Mutations in a minibinder against a Rieske domain-containing protein

The target is a Rieske domain-containing protein from Pseudomonadota.

Target sequence: MNTERLLCALDDLPDGGSRGMLREGLDDRLCVVRQGDDVFVWLNDCPHEHRPMEYRQDRFLSGDGRHIVCYAHSAHFDIRTGRCFAGPCIGQRLTKVPALVANGKVWIPVELPSIFD

Starting binder sequence: SREERIEVVRRFIAMVEDKIEEYISMLAAGRLGRRERREVERKLAEAIGQAQRLEAGLERLLQ

The two are predicted to dock like this:
């Protein structure tokens, strides 16, 4: 039983873009954002109403690519910290999924810990 | 590869251990309100459990 999961290849992620993914064996949806060699992974669960954030598949970012947006009520989140800075849930955060980039691969833990924020 | 998985698990363990140390320091400082202290204690217990499971996973990879 592995404790680590290969999520995707780095090249599967558009640079400056985002993608939605499912966590294997769980119904949790993930919001995955790439900025160069950096990857940020969040639960796709808006803290305002606890629902998925995207209105179109794989579209999580603002038009300029600088923020994560929950389109239900226009909540805006910092990509790096997950902190809401505009909209109905200012001061709340997305739930972080720790991710590691190694050898052109993106890894996450199989067990999603709630301890990262 | 097996070697890649070993390195990745070691790095996840280090991340969890850093959180454990952070939570212990927060509790030791004595600056948390009652609700905050209970939440940090819950997160600490969860982090310890996760570290133990990751360490077991690493042990299997090293065999």
């Amino acid at each position: 039983m592995n404790t680590e999961r290969l999520l995707c290849a780095l090249d599967d992620l558009p640079d400056g873009g985002s993608r939605g993914m499912l966590r294997e064996g769980l119904d949790d949806r993930l919001c995955v954002v790439r900025q160069g060699d950096d990857v940020f992974v969040w639960l796709n669960d808006c803290p305002h109403e606890h629902r998925p954030m995207e209105y179109r598949q794989d579209r999580f970012l603002s038009g300029d690519g600088r923020h994560i947006v929950c389109y239900a009520h226009s909540a805006h989140f910092d990509i790096r910290t997950g902190r809401c800075f505009a909209g109905p849930c200012i001061g709340q955060r997305l739930t972080k999924v720790p991710a590691l980039v190694a050898n052109g691969k993106v890894w996450i833990p199989v067990e999603l810990p709630s301890i990262f924020d | 590869s097996r070697e890649e998985r070993i390195e990745v698990v070691r790095r996840f363990i280090a991340m969890v251990e850093d959180k454990i140390e952070e939570y212990i320091s927060m509790l030791a400082a004595g600056r948390l309100g009652r609700r905050e202290r209970r939440e940090v204690e819950r997160k600490l217990a969860e982090a310890i459990g996760q570290a133990q499971r990751l360490e077991a996973g690493l042990e299997r990879l090293l065999q």

All structures and binding outcomes here are computed predictions, and none comes from an experiment.

Do p.Phe12Met and p.Lys43Gln together render the binder less effective at binding the target? Yes, it is predicted to be less effective, so the starting design stays. Phe12, in the binder's first helix, rests against target Pro98, Leu100, Trp107, Ile108 and Pro109. Methionine keeps only Trp107 and Ile108 of these and adds target Glu4. In the second helix, Gln43 trades the lysine's salt bridge to target Asp117 for contacts with Arg93 and the Leu94 backbone, and the binder shifts position. A flexible chain may fill the hydrophobic patch less well than a ring, though either mutation could be responsible.

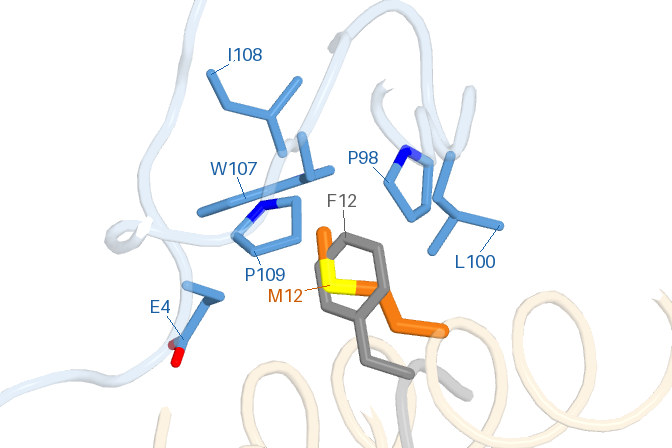
The p.Phe12Met site, with the old side chain in gray, the new one in orange, and target residues including Leu100, Trp107 and Ile108 in blue. Dashes in these pictures mark polar contacts in a single prediction; the text counts only contacts that most of the models share.

Is binding enhanced by the variant carrying p.Met15Glu and p.Leu61Ala? No, predicted binding is greatly diminished. Binder Met15 lies against target Pro98, Leu100 and Phe116, whereas glutamate forms a salt bridge with target Lys96 instead. Binder Leu61 only grazes target Glu4, and alanine makes no lasting contact. The new charge pair probably cannot replace the nonpolar packing, although the two mutations are not tested apart.

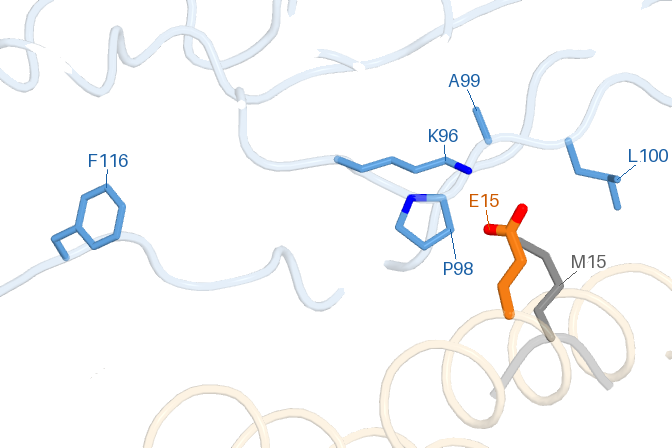
The p.Met15Glu site with target Lys96, Pro98, Leu100 and Phe116.

In which direction do p.Arg11Leu and p.Leu54Tyr shift affinity for the target? Downward; predicted affinity drops sharply. Binder position 11 touches target Leu100 with either side chain. In the second helix, Leu54 only brushes target Thr3, while tyrosine leans on both Thr3 and Pro109, and the hydrogen bond from binder Gln50 moves from the backbone of target Glu111 to its side chain. These contacts do not explain so large a loss.

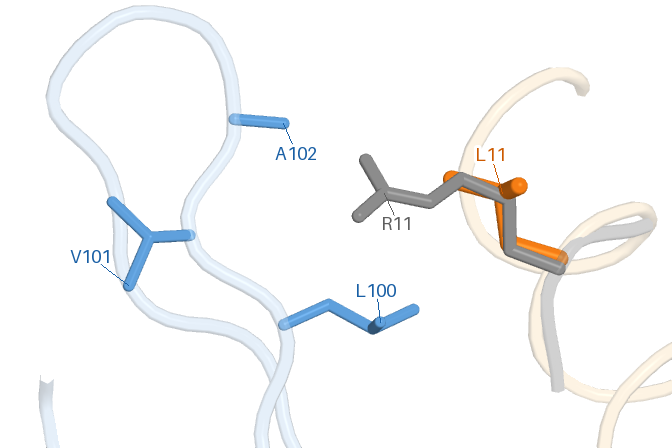
The p.Arg11Leu site with target Leu100, Val101 and Ala102.

Can you tell whether p.Val8Ala improves or worsens binding? It is predicted to worsen it severely. Val8, in the binder's first helix, sits against target Glu4 and Trp107, both in strands. The alanine variant cannot be placed reliably on the target, so its contacts are unknown. Since this mutation comes alone, the valine's extra bulk appears important, perhaps for seating the helix against those strands.

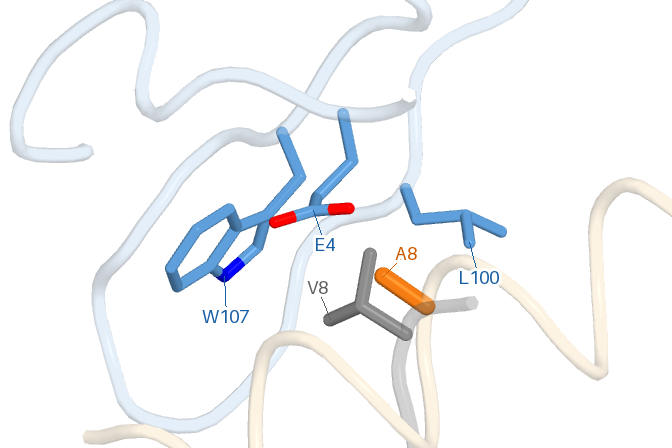
The p.Val8Ala site with target Glu4, Leu100 and Trp107.

Should the p.Glu4Asp variant bind worse than the best design so far? No, it is expected to bind about the same, and the mutation is not carried forward. Binder Glu4 makes a hydrogen bond to target Asn103 and a salt bridge with Lys105. The shorter aspartate keeps the hydrogen bond but loses the bridge, which suggests that this charge pair contributes little.

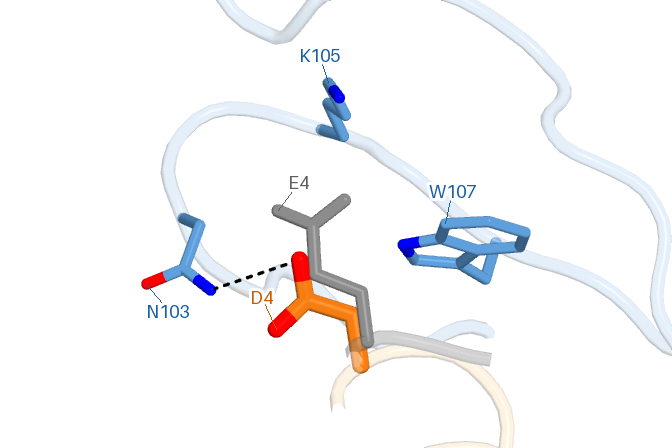
The p.Glu4Asp site with target Asn103, Lys105 and Trp107.

Would p.Glu46Phe with p.Leu54Asn hurt how this binder sticks to the target? Yes, the pair is predicted to hurt. Glu46, in the binder's second helix, hydrogen-bonds to the backbone and side chain of target Ser114 and touches Ile115. Phenylalanine lies against Pro113 and Ile115 but cannot make those bonds, and binder Gln50 loses its hold on target Glu111 and Pro113. Binder position 54 stays at the edge of target Thr3. The lost hydrogen bonds are a plausible cause, though neither mutation is isolated.

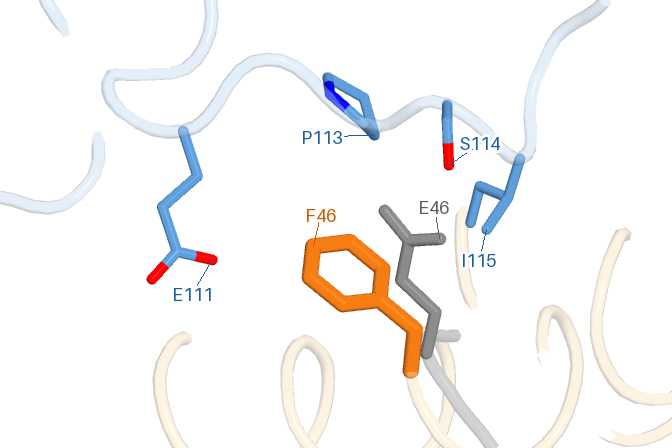
The p.Glu46Phe site with target Pro113, Ser114 and Ile115.

Do p.Phe12His and p.Arg53Pro make the binder less effective? Yes, far less effective in the prediction, which finds no dependable arrangement for the complex. Histidine puts a smaller, more polar ring where binder Phe12 meets the hydrophobic patch around target Trp107. Proline removes the binder arginine that pairs with target Glu111, and it also tends to break helices. Either change could account for the result.

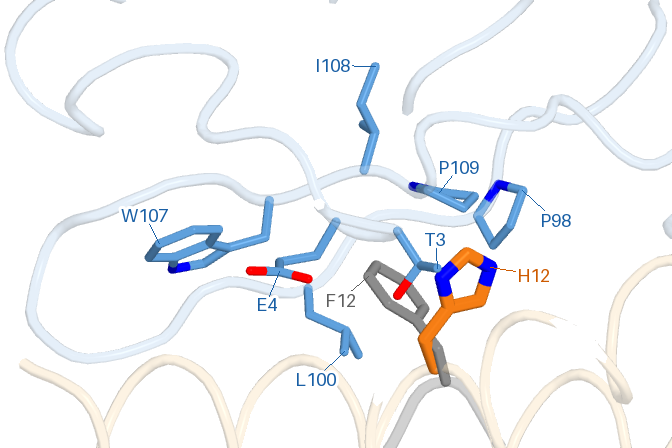
The p.Phe12His variant laid onto the earlier design's pose, with target Pro98, Leu100, Trp107 and Pro109.

Is binding enhanced by combining p.Arg5Glu with p.Arg11Leu? No, computed binding is diminished. Arg5, in the binder's first helix, lies along target Glu4 and Trp107 and forms a salt bridge with that glutamate. The new Glu5 still touches both, but brings one negative charge close to another. Repulsion is a reasonable explanation, although binder Leu11, which keeps the contact with target Leu100, may share the blame.

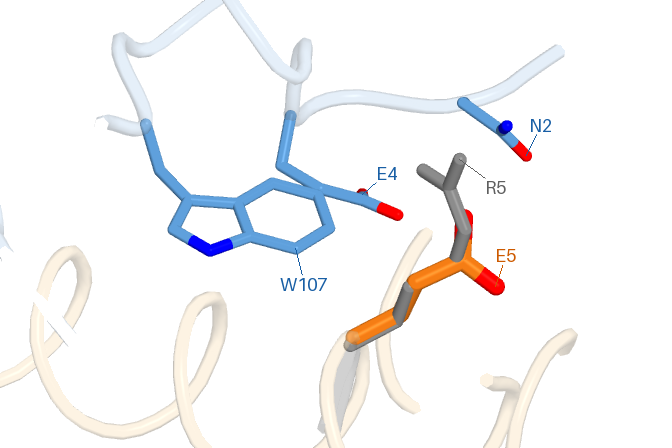
The p.Arg5Glu site with target Asn2, Glu4 and Trp107.

Which way does affinity move with p.Val16Ile and p.Arg53Tyr? Downward; affinity is expected to drop, leaving the starting design in place. Binder Val16 touches target Phe116, and the larger isoleucine reaches Ile115 too. Binder Tyr53 rests against target Thr3 and Glu111 but lacks the arginine's salt bridge, while binder Gln50 loses its hydrogen bond to the Glu111 backbone. The added packing may not repay these polar losses.

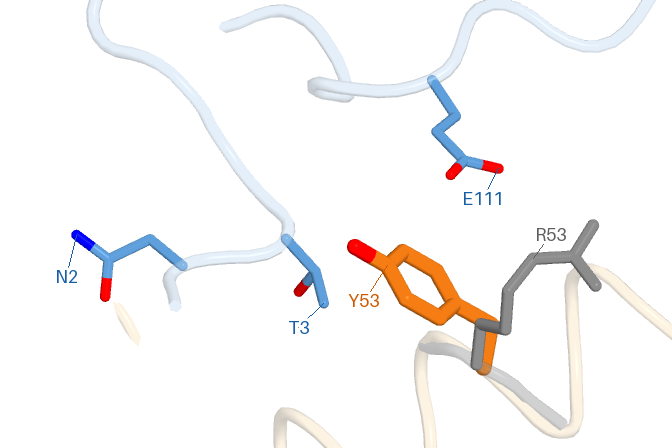
The p.Arg53Tyr site with target Asn2, Thr3 and Glu111.

Do p.Lys19Arg and p.Gln50Phe improve or worsen binding? They improve predicted binding greatly, and this variant becomes the best design so far. Where binder Lys19 lies against target Ile115 and Phe116, arginine hydrogen-bonds to the backbone of Ile115 and Asp117. Binder Phe50 gives up the glutamine's hydrogen bond to the target Glu111 backbone and spreads across Pro109, Glu111 and Pro113. Binder Arg11 also gains a bond to the backbone of target Val101, and binder Arg53 settles against Glu111. Prolines make good partners for an aromatic ring, and backbone oxygens for arginine, so both mutations may help.

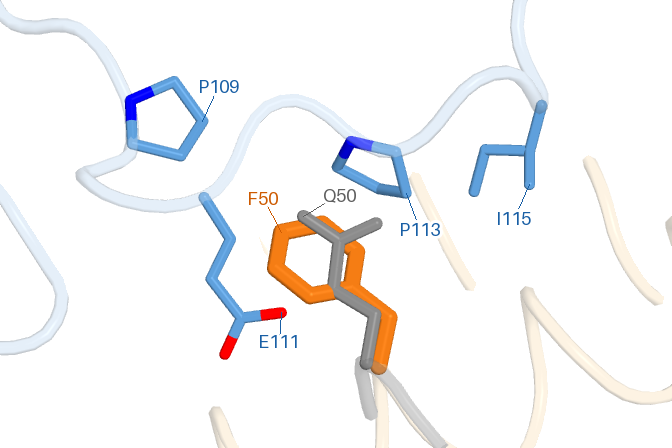
The p.Gln50Phe site with target Pro109, Glu111 and Pro113.

When choosing which designs to keep, should we expect p.Glu4Gln to bind worse than the best design so far? No, its modelled binding is about the same, and glutamate stays. Binder Gln4 still touches target Asn103, though without the hydrogen bond, and it replaces the salt bridge to target Lys105 with a hydrogen bond. As with aspartate, the salt bridge seems dispensable when the side chain remains polar.

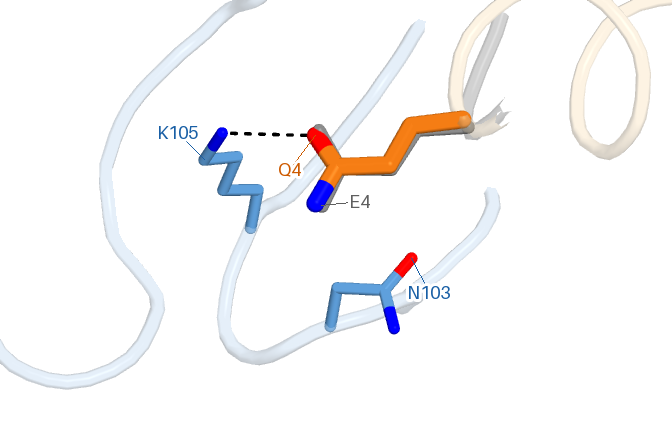
The p.Glu4Gln site with target Asn103 and Lys105.

Would p.Glu4Phe plus p.Leu61Val hurt the binder's hold on the target? Yes, they are predicted to hurt badly. Binder Phe4 meets target Ala102, Asn103 and Trp107 but forfeits the polar bonds to Asn103 and Lys105, and binder Arg5 loses contact with Trp107. Binder Val61 loses the leucine's faint contact with target Glu4. The ring may suit this polar edge poorly, but both steps that shorten Leu61 fare badly, so that change could matter too.

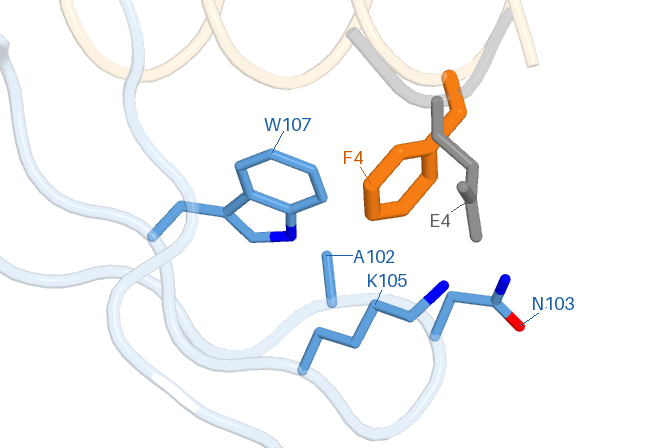
The p.Glu4Phe site with target Ala102, Asn103, Lys105 and Trp107.

Does p.Tyr23Phe render the binder less effective? No, it is predicted to be more effective, and the mutation is carried forward. Tyr23, in the binder's first helix, hydrogen-bonds to the backbone of target Ile115. Without the hydroxyl, the ring simply nestles against that isoleucine. Nonpolar contact appears to be worth more here, possibly because the hydrogen bond does not repay the cost of taking the hydroxyl out of water.

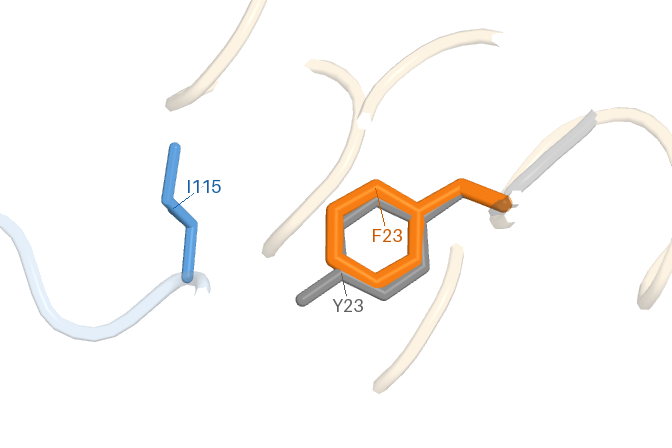
The p.Tyr23Phe site with target Ile115, the old binder laid onto the new pose.

Is binding enhanced by the p.Arg5Met variant? No, predicted binding is diminished, so arginine stays. Methionine preserves the contacts with target Glu4 and Trp107 but cannot form the salt bridge to that glutamate. This step changes nothing else and, in agreement with p.Arg5Glu, suggests that binder position 5 needs a positive charge as well as a long side chain.

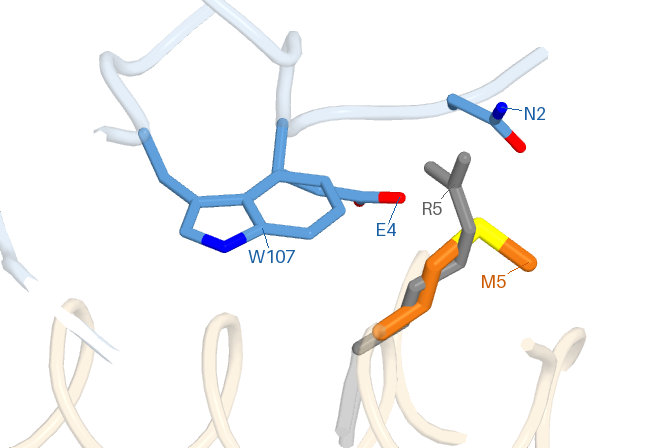
The p.Arg5Met site with target Asn2, Glu4 and Trp107.

In which direction do p.Arg5Leu and p.Phe50Gly shift affinity? Downward; computed affinity falls steeply. Binder Leu5 keeps the contact with target Trp107 but loses target Glu4, salt bridge included. Binder Gly50 has no side chain to cover target Pro109, Glu111 and Pro113, and only skims Leu112. Glycine may also loosen the helix. Both losses probably contribute, and new contacts from binder Phe12, Met15 and Val16 do not offset them.

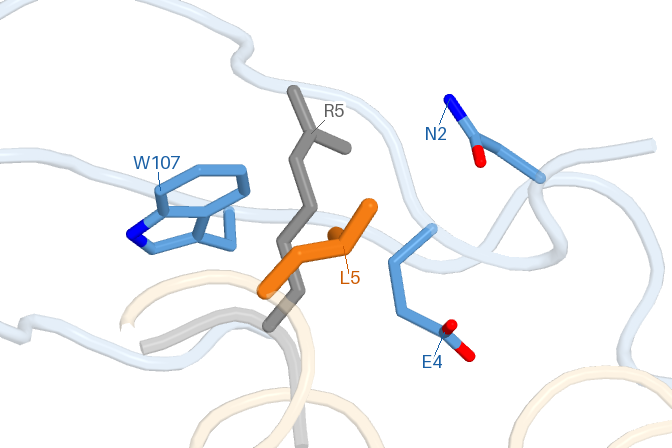
The p.Arg5Leu site with target Asn2, Glu4 and Trp107.

Can you tell whether p.Glu4Asp with p.Phe50Ala improves or worsens binding? The pair greatly worsens predicted binding. Binder Asp4 here retains both the hydrogen bond to target Asn103 and the salt bridge with Lys105. Binder Ala50 hardly reaches target Pro113 and leaves Pro109 and Glu111 altogether. Because p.Glu4Asp alone is neutral in the starting design, the missing ring is the likely cause. Alanine favors helices, which points to lost packing rather than a weakened helix.

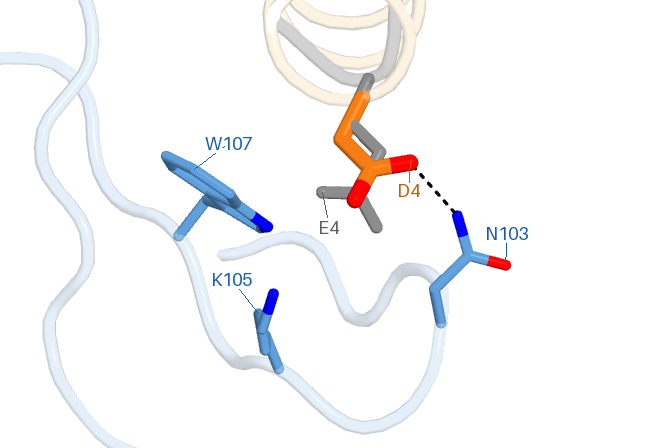
The p.Glu4Asp site with target Asn103, Lys105 and Trp107.

Should the p.Arg19Gly variant bind worse than the best design so far? Yes, it is expected to bind worse, and arginine is retained. In the current design, binder Arg19 hydrogen-bonds to the backbone of target Ile115 and lies along Ile115 and Phe116. Glycine makes no consistent contact, and packing is also lost between binder Glu46 and target Pro113, and between binder Arg53 and target Glu111. The long side chain may help steady this target loop against both helices.

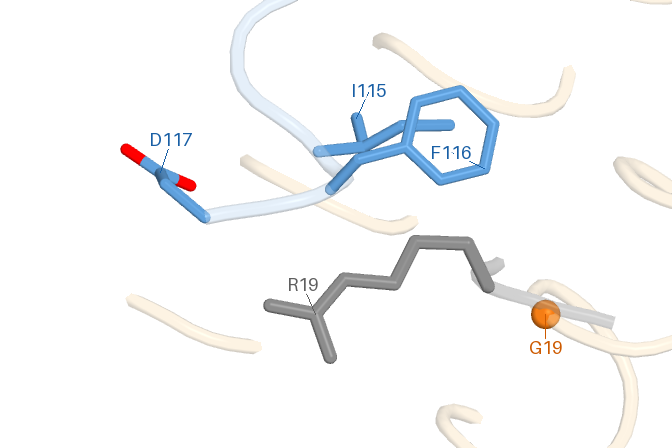
The p.Arg19Gly site with target Ile115, Phe116 and Asp117.

Would p.Val16Thr with p.Lys43Ala hurt how the binder sticks? No, they are actually predicted to help, and both are kept. Binder position 16 only brushes target Ile115 and Phe116, whether it is valine or threonine. Binder Ala43 gives up the salt bridge with target Asp117 and just grazes Ile115, while binder Phe50 gains contact with target Phe116. The loop may settle more closely around that ring, but the contacts at the mutated positions do not explain the gain, and neither mutation can be credited alone.

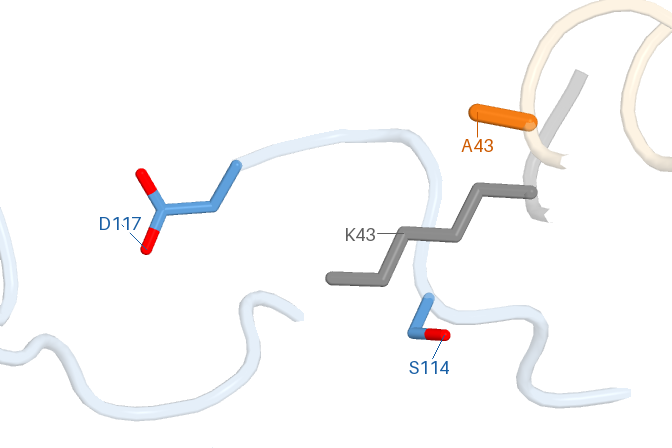
The p.Lys43Ala site with target Ser114 and Asp117.

The best design overall carries p.Val16Thr, p.Lys19Arg, p.Tyr23Phe, p.Lys43Ala and p.Gln50Phe. It is predicted to bind far better than the starting design, and its interface is modelled with confidence.

Final binder sequence: SREERIEVVRRFIAMTEDRIEEFISMLAAGRLGRRERREVERALAEAIGFAQRLEAGLERLLQ

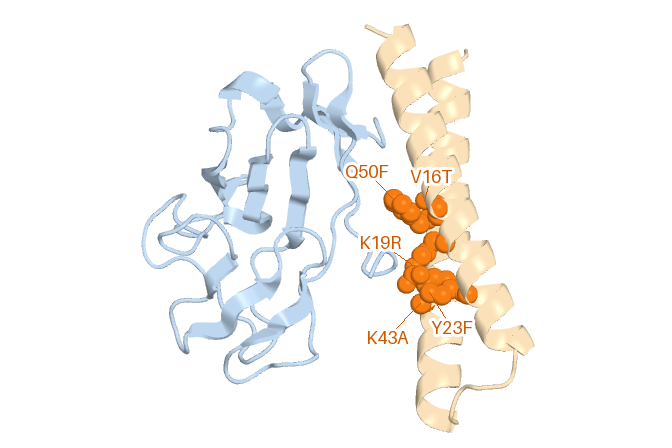
The whole final complex, with the target in pale blue, the binder in pale orange and the side chains that differ from the start as orange spheres.

Against this target, the predictions favor a first helix that lays nonpolar side chains, namely Val8, Phe12 and Met15, over the patch around target Pro98, Leu100 and Trp107, with a positive Arg5 paired to target Glu4. For the target's end segment, from Pro109 to Phe116, they favor an aromatic ring at binder position 50, along with Arg19 bonding to the Ile115 backbone and Phe23 resting against that residue. Binder Glu46 and Arg53 seem worth keeping as polar partners for target Ser114 and Glu111, although the evidence for them, as for Phe12 and Met15, comes only from paired mutations.

The predictions leave room for several polar side chains at binder position 4, accept threonine at 16 and do not require a salt bridge from 43. They disfavor shrinking binder positions 8, 19 or 50 and removing the positive charge at 5. With less certainty, they also argue against polar residues in the hydrophobic patch, a bulky ring at position 4 and proline within the second helix.